Mutating a nanobody against hydroxymethylglutaryl-CoA reductase

The target was hydroxymethylglutaryl-CoA reductase from a Gemmatimonadota bacterium, possibly a single domain of it: MEIDLALTADAATIDAAGKLNLLGVFDQISAARFPARHGRLTLVLRFTGGVADAGTHELTIKLMTPSGAELVAIRGELNVSPGRGSIQTGIRVPHVINMDGLVFQEAGVHTFEILVNDRHQATLPLTIAQQGPVS

The starting nanobody, numbered sequentially rather than by an antibody scheme, was: QVQLQESGGGLVQAGGSLRLSCAASRSIDGFLAMNWYRQPPGMQRELVATIKNGGIINYADSVKGRFTISRDRARNTVYLQMNSLKPEDTGVYYCNAAAPLGNSGFTIEYWGQGTQVTVSS

Structure prediction before any mutation:
Amino acid sequence: MEIDLALTADAATIDAAGKLNLLGVFDQISAARFPARHGRLTLVLRFTGGVADAGTHELTIKLMTPSGAELVAIRGELNVSPGRGSIQTGIRVPHVINMDGLVFQEAGVHTFEILVNDRHQATLPLTIAQQGPVS
Amino acid sequence: QVQLQESGGGLVQAGGSLRLSCAASRSIDGFLAMNWYRQPPGMQRELVATIKNGGIINYADSVKGRFTISRDRARNTVYLQMNSLKPEDTGVYYCNAAAPLGNSGFTIEYWGQGTQVTVSS
């Protein structure tokens, strides 16, 4: 099972037809002071695979600091249903994870490390930029 | 969001005692569990003790009978009383809390920064 989309946004929805809607995609957060609290961070992933990948998968998401510390870890199950009968489309499953009130301790490039069944599948960078001095 | 702050580590002779504290920045009543982990020098982090919200307590075999986990809900603090300390208990001790991530069915874990425990022979 692979990941063909990984991003952070202000919000995301999946409609009744399975379409993914994204609002305010970003790859940087600016902060004047640390620790810095961010209101809502929406992580959006899309998983791809063949019909043999249907079933339950373990998802682990680790947010790593530039210094290599694990800031948070998120764990859960991803349940994937087979698509109707097509090698043509296979499995394409969007997933939306909302994280409220994350506190960043330092500026720099943080990374989301995404594991499926304990195998690393993607790394998504997120830059926490220090806002310049206000003089 | 939850911040965890450990304290109470230090240098102690074998056979001695230390009490570690982990203060949470919010009520601990919402957690599924609070845990103590340790990372010995050059080794992976290992679970030492667990206290679940319902009061169930578990210990690693290596510390049973010597370590006691407890909590003070009024102070939002979890303790690890460590008695009869051995040189092999040396390491960085981390507080960890597990909570539900909204109604997603997912769990989020928070980590403290750690406190050093050194047991000399």

All structures and effects on binding described here were computed by a prediction model, and none was measured.

The first mutant changed Leu101 to Phe, Ile108 to Tyr and Glu109 to Asp, all in the nanobody's CDR3 loop, and was far less likely to bind, by the model. Leu101 had packed against target Ile74, and Ile108 against target Val72 and Ile74. Glu109 had made a backbone hydrogen bond with target Ala73 and a salt bridge with target Arg75. The mutant could not be placed with confidence. Aromatic rings may have crowded this hydrophobic strand, but no single mutation could be blamed.

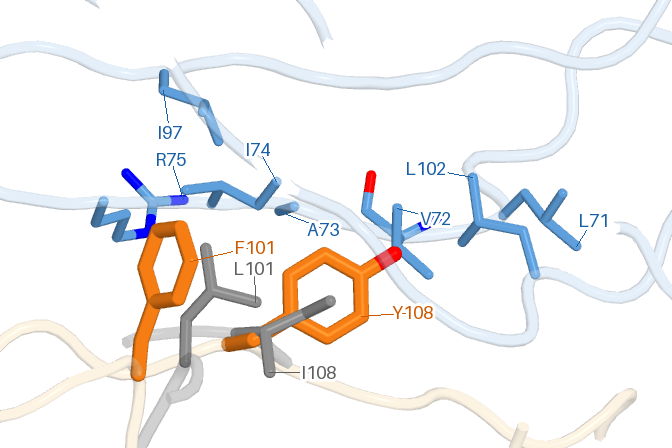
Leu101 to Phe and Ile108 to Tyr, overlaid on the earlier pose near target Val72 and Ile74, with old side chains gray, new ones orange and target residues blue. These views use one predicted model apiece and draw its polar contacts as dashes; the text follows the consensus of the predictions, so the two can differ.

Changing Thr107 to Ala in CDR3 left the predicted likelihood of binding about the same. Both residues bonded to target Arg75 through the backbone, which probably explained why the side chain mattered little. The starting sequence remained the working design.

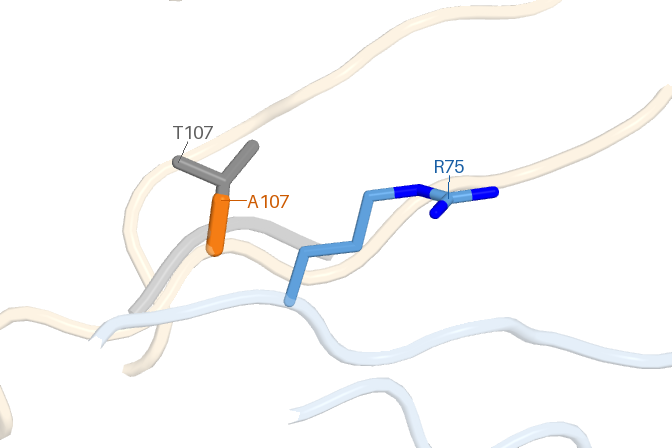
Thr107 to Ala beside target Arg75.

Phe106 to Met, also in CDR3, was about as likely to bind, by the model. Phe had lain against target Leu59, Ile74, Arg75, Gly76 and His95. Met covered much the same surface, exchanging His95 for Ile97, so a flexible hydrophobic chain could apparently stand in for the ring. It was not kept.

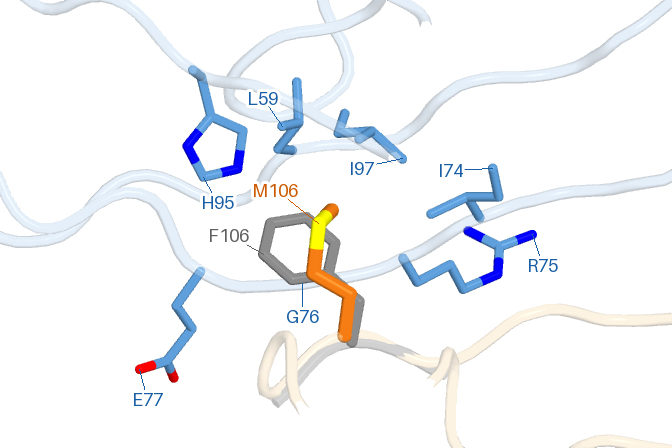
Phe106 to Met among target Leu59, Ile74, His95 and Ile97.

With Glu109 to Ser and Tyr110 to Phe, the model judged the nanobody more likely to bind. Ser109 gave up the salt bridge to target Arg75 but kept the backbone bond to Ala73, and Phe110 rested on target Val72 as Tyr had. The nanobody's Gln1 gained a backbone bond with target Asp100. The salt bridge was evidently dispensable, although neither mutation could be credited alone. This mutant became the working design.

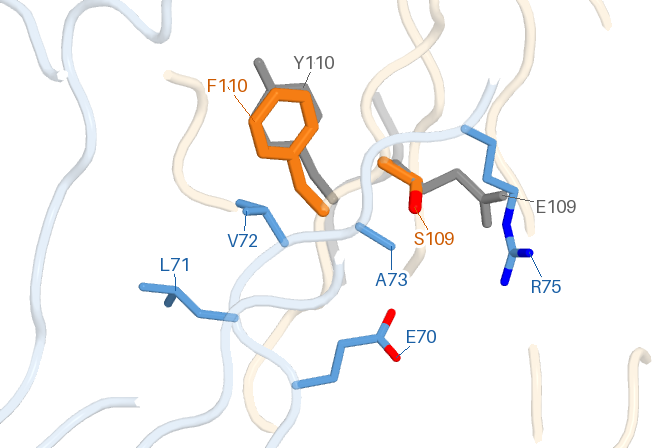
Glu109 to Ser and Tyr110 to Phe near target Glu70, Val72, Ala73 and Arg75.

Combining Thr107 to Val, Ser109 to Thr and Phe110 to Tyr made binding less likely, by the model. The backbone bonds to target Arg75 and Ala73 survived, as did the packing on Val72, so the contacts did not explain the decline. The mutant was set aside.

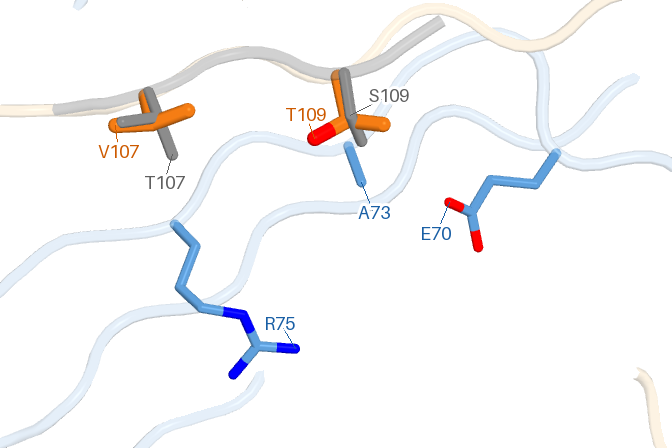
Ser109 to Thr and Thr107 to Val near target Glu70, Ala73 and Arg75.

Phe106 to Tyr raised the predicted likelihood of binding. The ring kept its packing partners while the residue gained hydrogen bonds to target His95 and the backbone of target Glu77. Since Tyr differs from Phe only by a hydroxyl, that group probably supplied the benefit by reaching polar atoms beside the hydrophobic patch. The nanobody's Gln1 lost its bond to target Asp100, apparently at little cost. Tyr106 joined the working design.

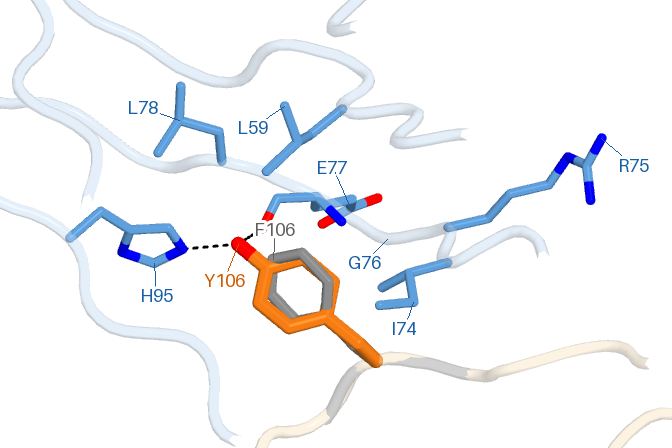
Phe106 to Tyr with target Leu59, Ile74, Glu77 and His95.

When Tyr106 was changed to Gly, the model found binding far less likely and gave no reliable placement. Gly had no side chain to cover target Leu59 and Ile74 or to bond with His95, and may also have loosened the loop. The result suggested that position 106 was an anchor, and Tyr stayed.

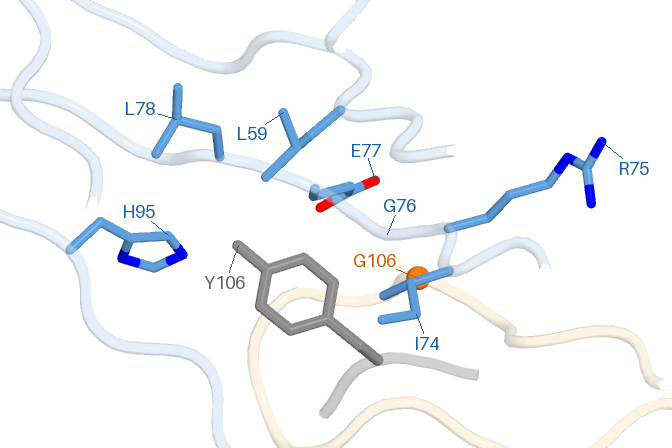
Tyr106 to Gly, overlaid on the earlier pose near target Leu59, Ile74, Glu77 and His95.

Phe31 to Leu, in CDR1, made little difference to predicted binding. Neither residue touched the target consistently. The nanobody's Gln1 picked up a hydrogen bond to the backbone of target Val103, without evident benefit, and the working design was unchanged.

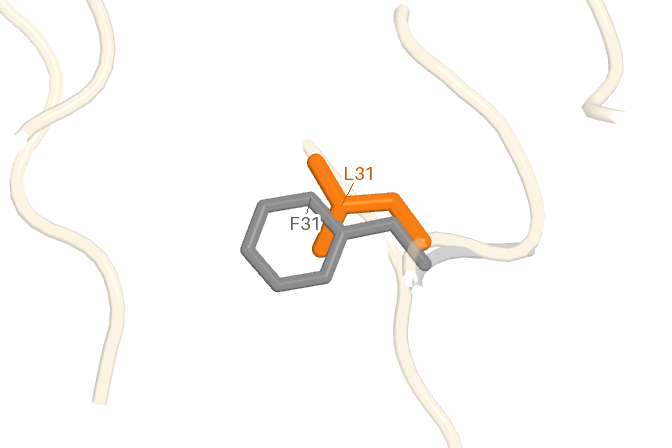
Phe31 to Leu, with no target residue near enough to draw.

A mutant carrying Tyr106 to Phe and Ser109 to Glu was less likely to bind, by the model, and was dropped. Phe106 retained the packing but lost the hydrogen bonds to target His95 and Glu77, undoing an earlier gain. Glu109 recovered the salt bridge to target Arg75 but also sat near the negatively charged target Glu70. Repulsion may have offset the attraction, though the missing hydroxyl alone could have accounted for the loss.

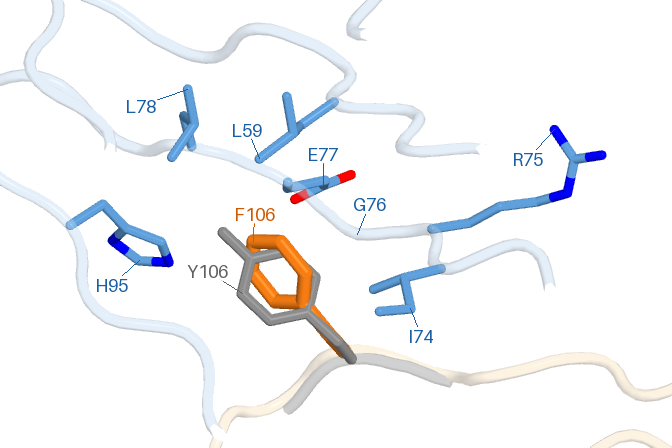
Tyr106 to Phe near target Leu59, Ile74, Glu77 and His95.

Phe31 to Leu in CDR1, Lys52 to Arg in CDR2 and Ala98 to Val in CDR3 together made the nanobody more likely to bind, by the model. None of these positions held a steady contact with the target before or after, so any effect was presumably indirect, perhaps through loop shape. Leu31 alone had been neutral, which pointed to the other mutations or the combination. All three were carried forward.

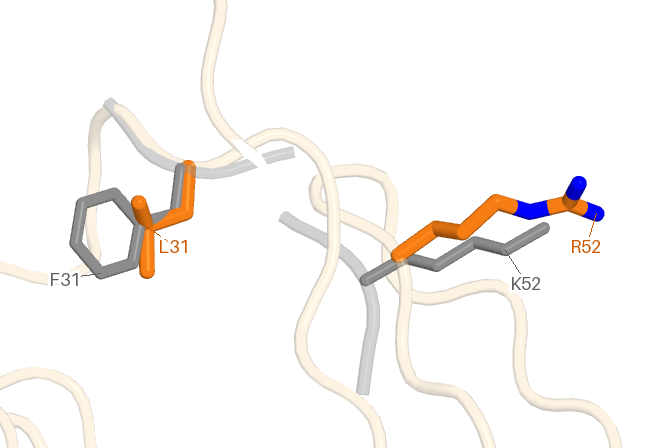
Phe31 to Leu and Lys52 to Arg, with no target residue near enough to draw.

Replacing Ile108 with Ser lowered the predicted likelihood of binding. Ile had packed against target Val72 and Ile74, whereas the small, polar Ser only grazed that stretch. The neighboring nanobody residue, Ser109, also lost a side-chain hydrogen bond to the backbone of target Ala73. Hydrophobic bulk at 108 seemed both to cover the strand and to steady the loop, and Ile was retained.

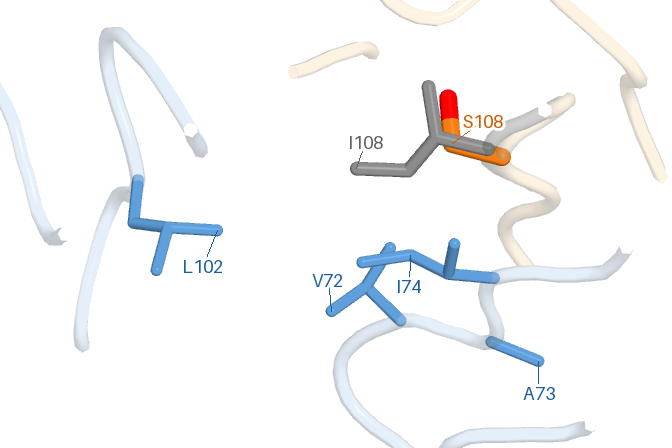
Ile108 to Ser over target Val72, Ala73 and Ile74.

Thr107 to Ser was neutral, by the model. As with Ala, the backbone bond to target Arg75 persisted, again suggesting that this position worked through its main chain. The working design kept Thr.

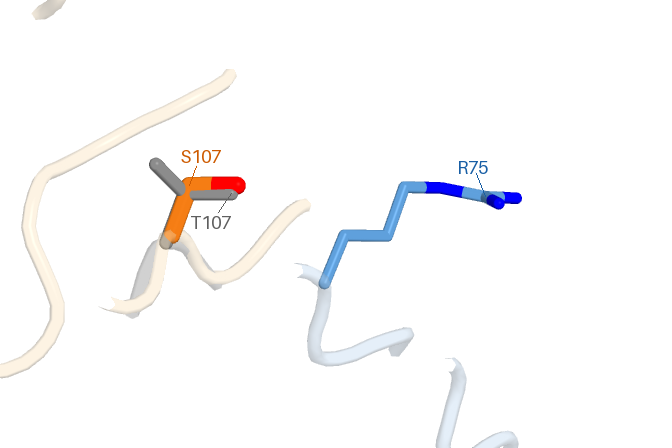
Thr107 to Ser beside target Arg75.

The model rated Ser109 to Tyr less likely to bind. Tyr kept the backbone pairing with target Ala73 and packed against Ala73 and Arg75, but lost the additional hydrogen bond that Ser made to the Ala73 backbone. A hydroxyl close to the main chain appeared more useful than extra surface, so Ser stayed.

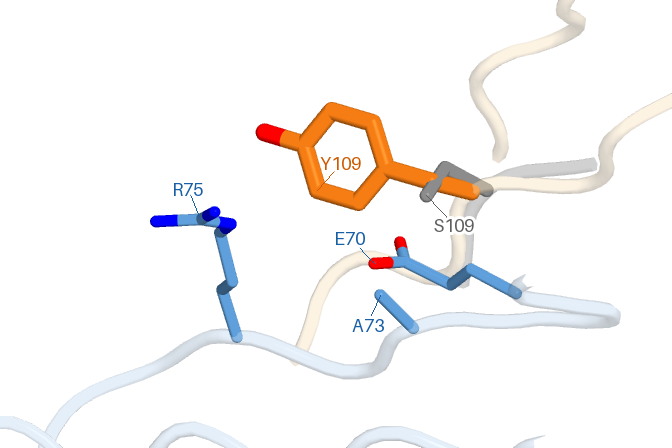
Ser109 to Tyr near target Glu70, Ala73 and Arg75.

Leu101 to Ser, Tyr106 to Met and Ile108 to Leu gave a mutant far less likely to bind, by the model. Leu101 had lain against target Ile74 and Met99, while Ser merely brushed target Asn98. Met106 lacked the hydrogen bonds of Tyr and no longer packed on target Leu59 or Arg75. Leu108 still covered target Val72 and Ile74, but the nanobody's Ser109 lost its side-chain bond to Ala73. New contacts from the nanobody's Asn103 to target Ile97 and Asn98 did not compensate. The losses probably added up, and none of these mutations was kept.

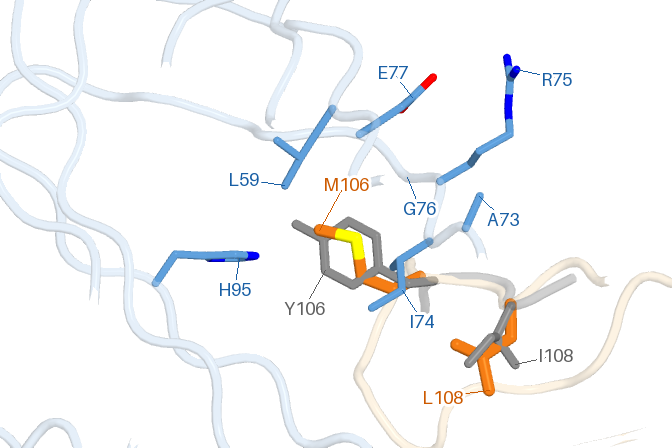
Tyr106 to Met and Ile108 to Leu near target Leu59, Ile74, Glu77 and His95.

After Phe110 was changed to Asn, binding was more likely, by the model. Phe had packed on target Val72, whereas Asn made only glancing contact with Leu71 and Val72. The nanobody's framework residue Gln1 now packed on Val72, and its Gln3 formed a hydrogen bond with target Gln105. Removing the ring may have let the nanobody's N terminus settle against the target. Asn110 entered the working design.

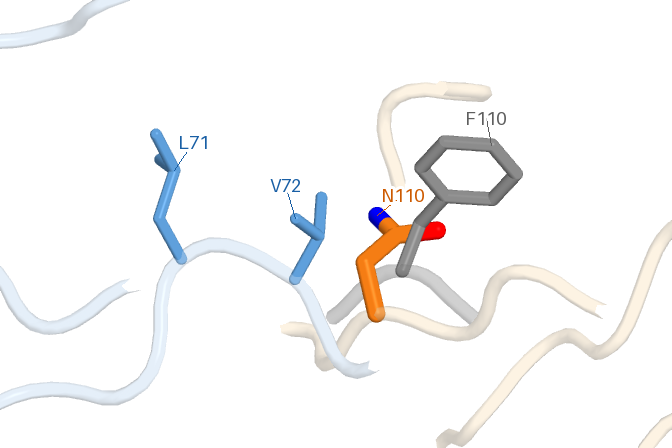
Phe110 to Asn beside target Leu71 and Val72.

Tyr106 to Arg with Ser109 to Asn was far less likely to bind, by the model, which found no dependable arrangement for the complex. Tyr106 had supplied hydrogen bonds and broad packing, by now extending to target Ile97, and Ser109 had bonded to target Ala73 and Arg75. A positive charge on a largely hydrophobic patch near Arg75 was a plausible cause, but the mutations were not tested separately. Both were discarded.

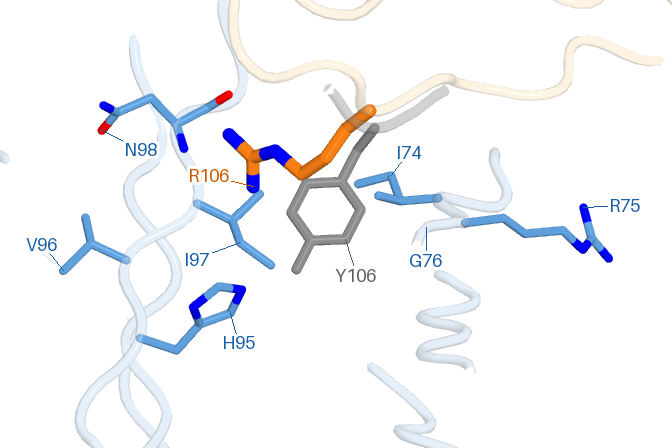
Tyr106 to Arg, overlaid on the earlier pose near target Ile74, Arg75, His95 and Ile97.

The best design carried Phe31 to Leu, Lys52 to Arg, Ala98 to Val, Phe106 to Tyr, Glu109 to Ser and Tyr110 to Asn. By the model, it was far more likely to bind than the starting nanobody, and its interface was predicted with confidence. Its sequence was: QVQLQESGGGLVQAGGSLRLSCAASRSIDGLLAMNWYRQPPGMQRELVATIRNGGIINYADSVKGRFTISRDRARNTVYLQMNSLKPEDTGVYYCNAVAPLGNSGYTISNWGQGTQVTVSS

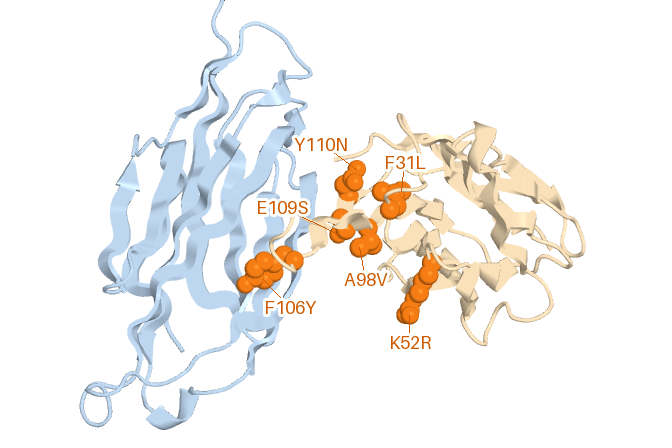
The final complex, with the target pale blue, the nanobody pale orange and side chains that differ from the start as orange spheres.

Overall, the predictions favored a CDR3 that paired its backbone with the target strand at Ala73 and Arg75 and covered the adjoining hydrophobic side chains. Nanobody position 106 did best as Tyr, which combined packing around target Leu59 and Ile74 with hydrogen bonds to His95 and Glu77. Ile108 suited target Val72 and Ile74, and Leu101 suited Ile74 and Met99, although position 101 was never varied alone. Position 107 tolerated Thr, Ala or Ser, position 109 favored the small, polar Ser, and position 110 preferred Asn to Phe. Framework residues Gln1, Gln3 and Trp111 completed the interface at target Val72, Val103, Gln105 and Glu70. The predictions argued against removing hydrophobic bulk from 106 or 108 and against Tyr at 109. Less certainly, because they came with other mutations, they disfavored Arg at 106, acidic residues at 109, and aromatic rings at 101 and 108.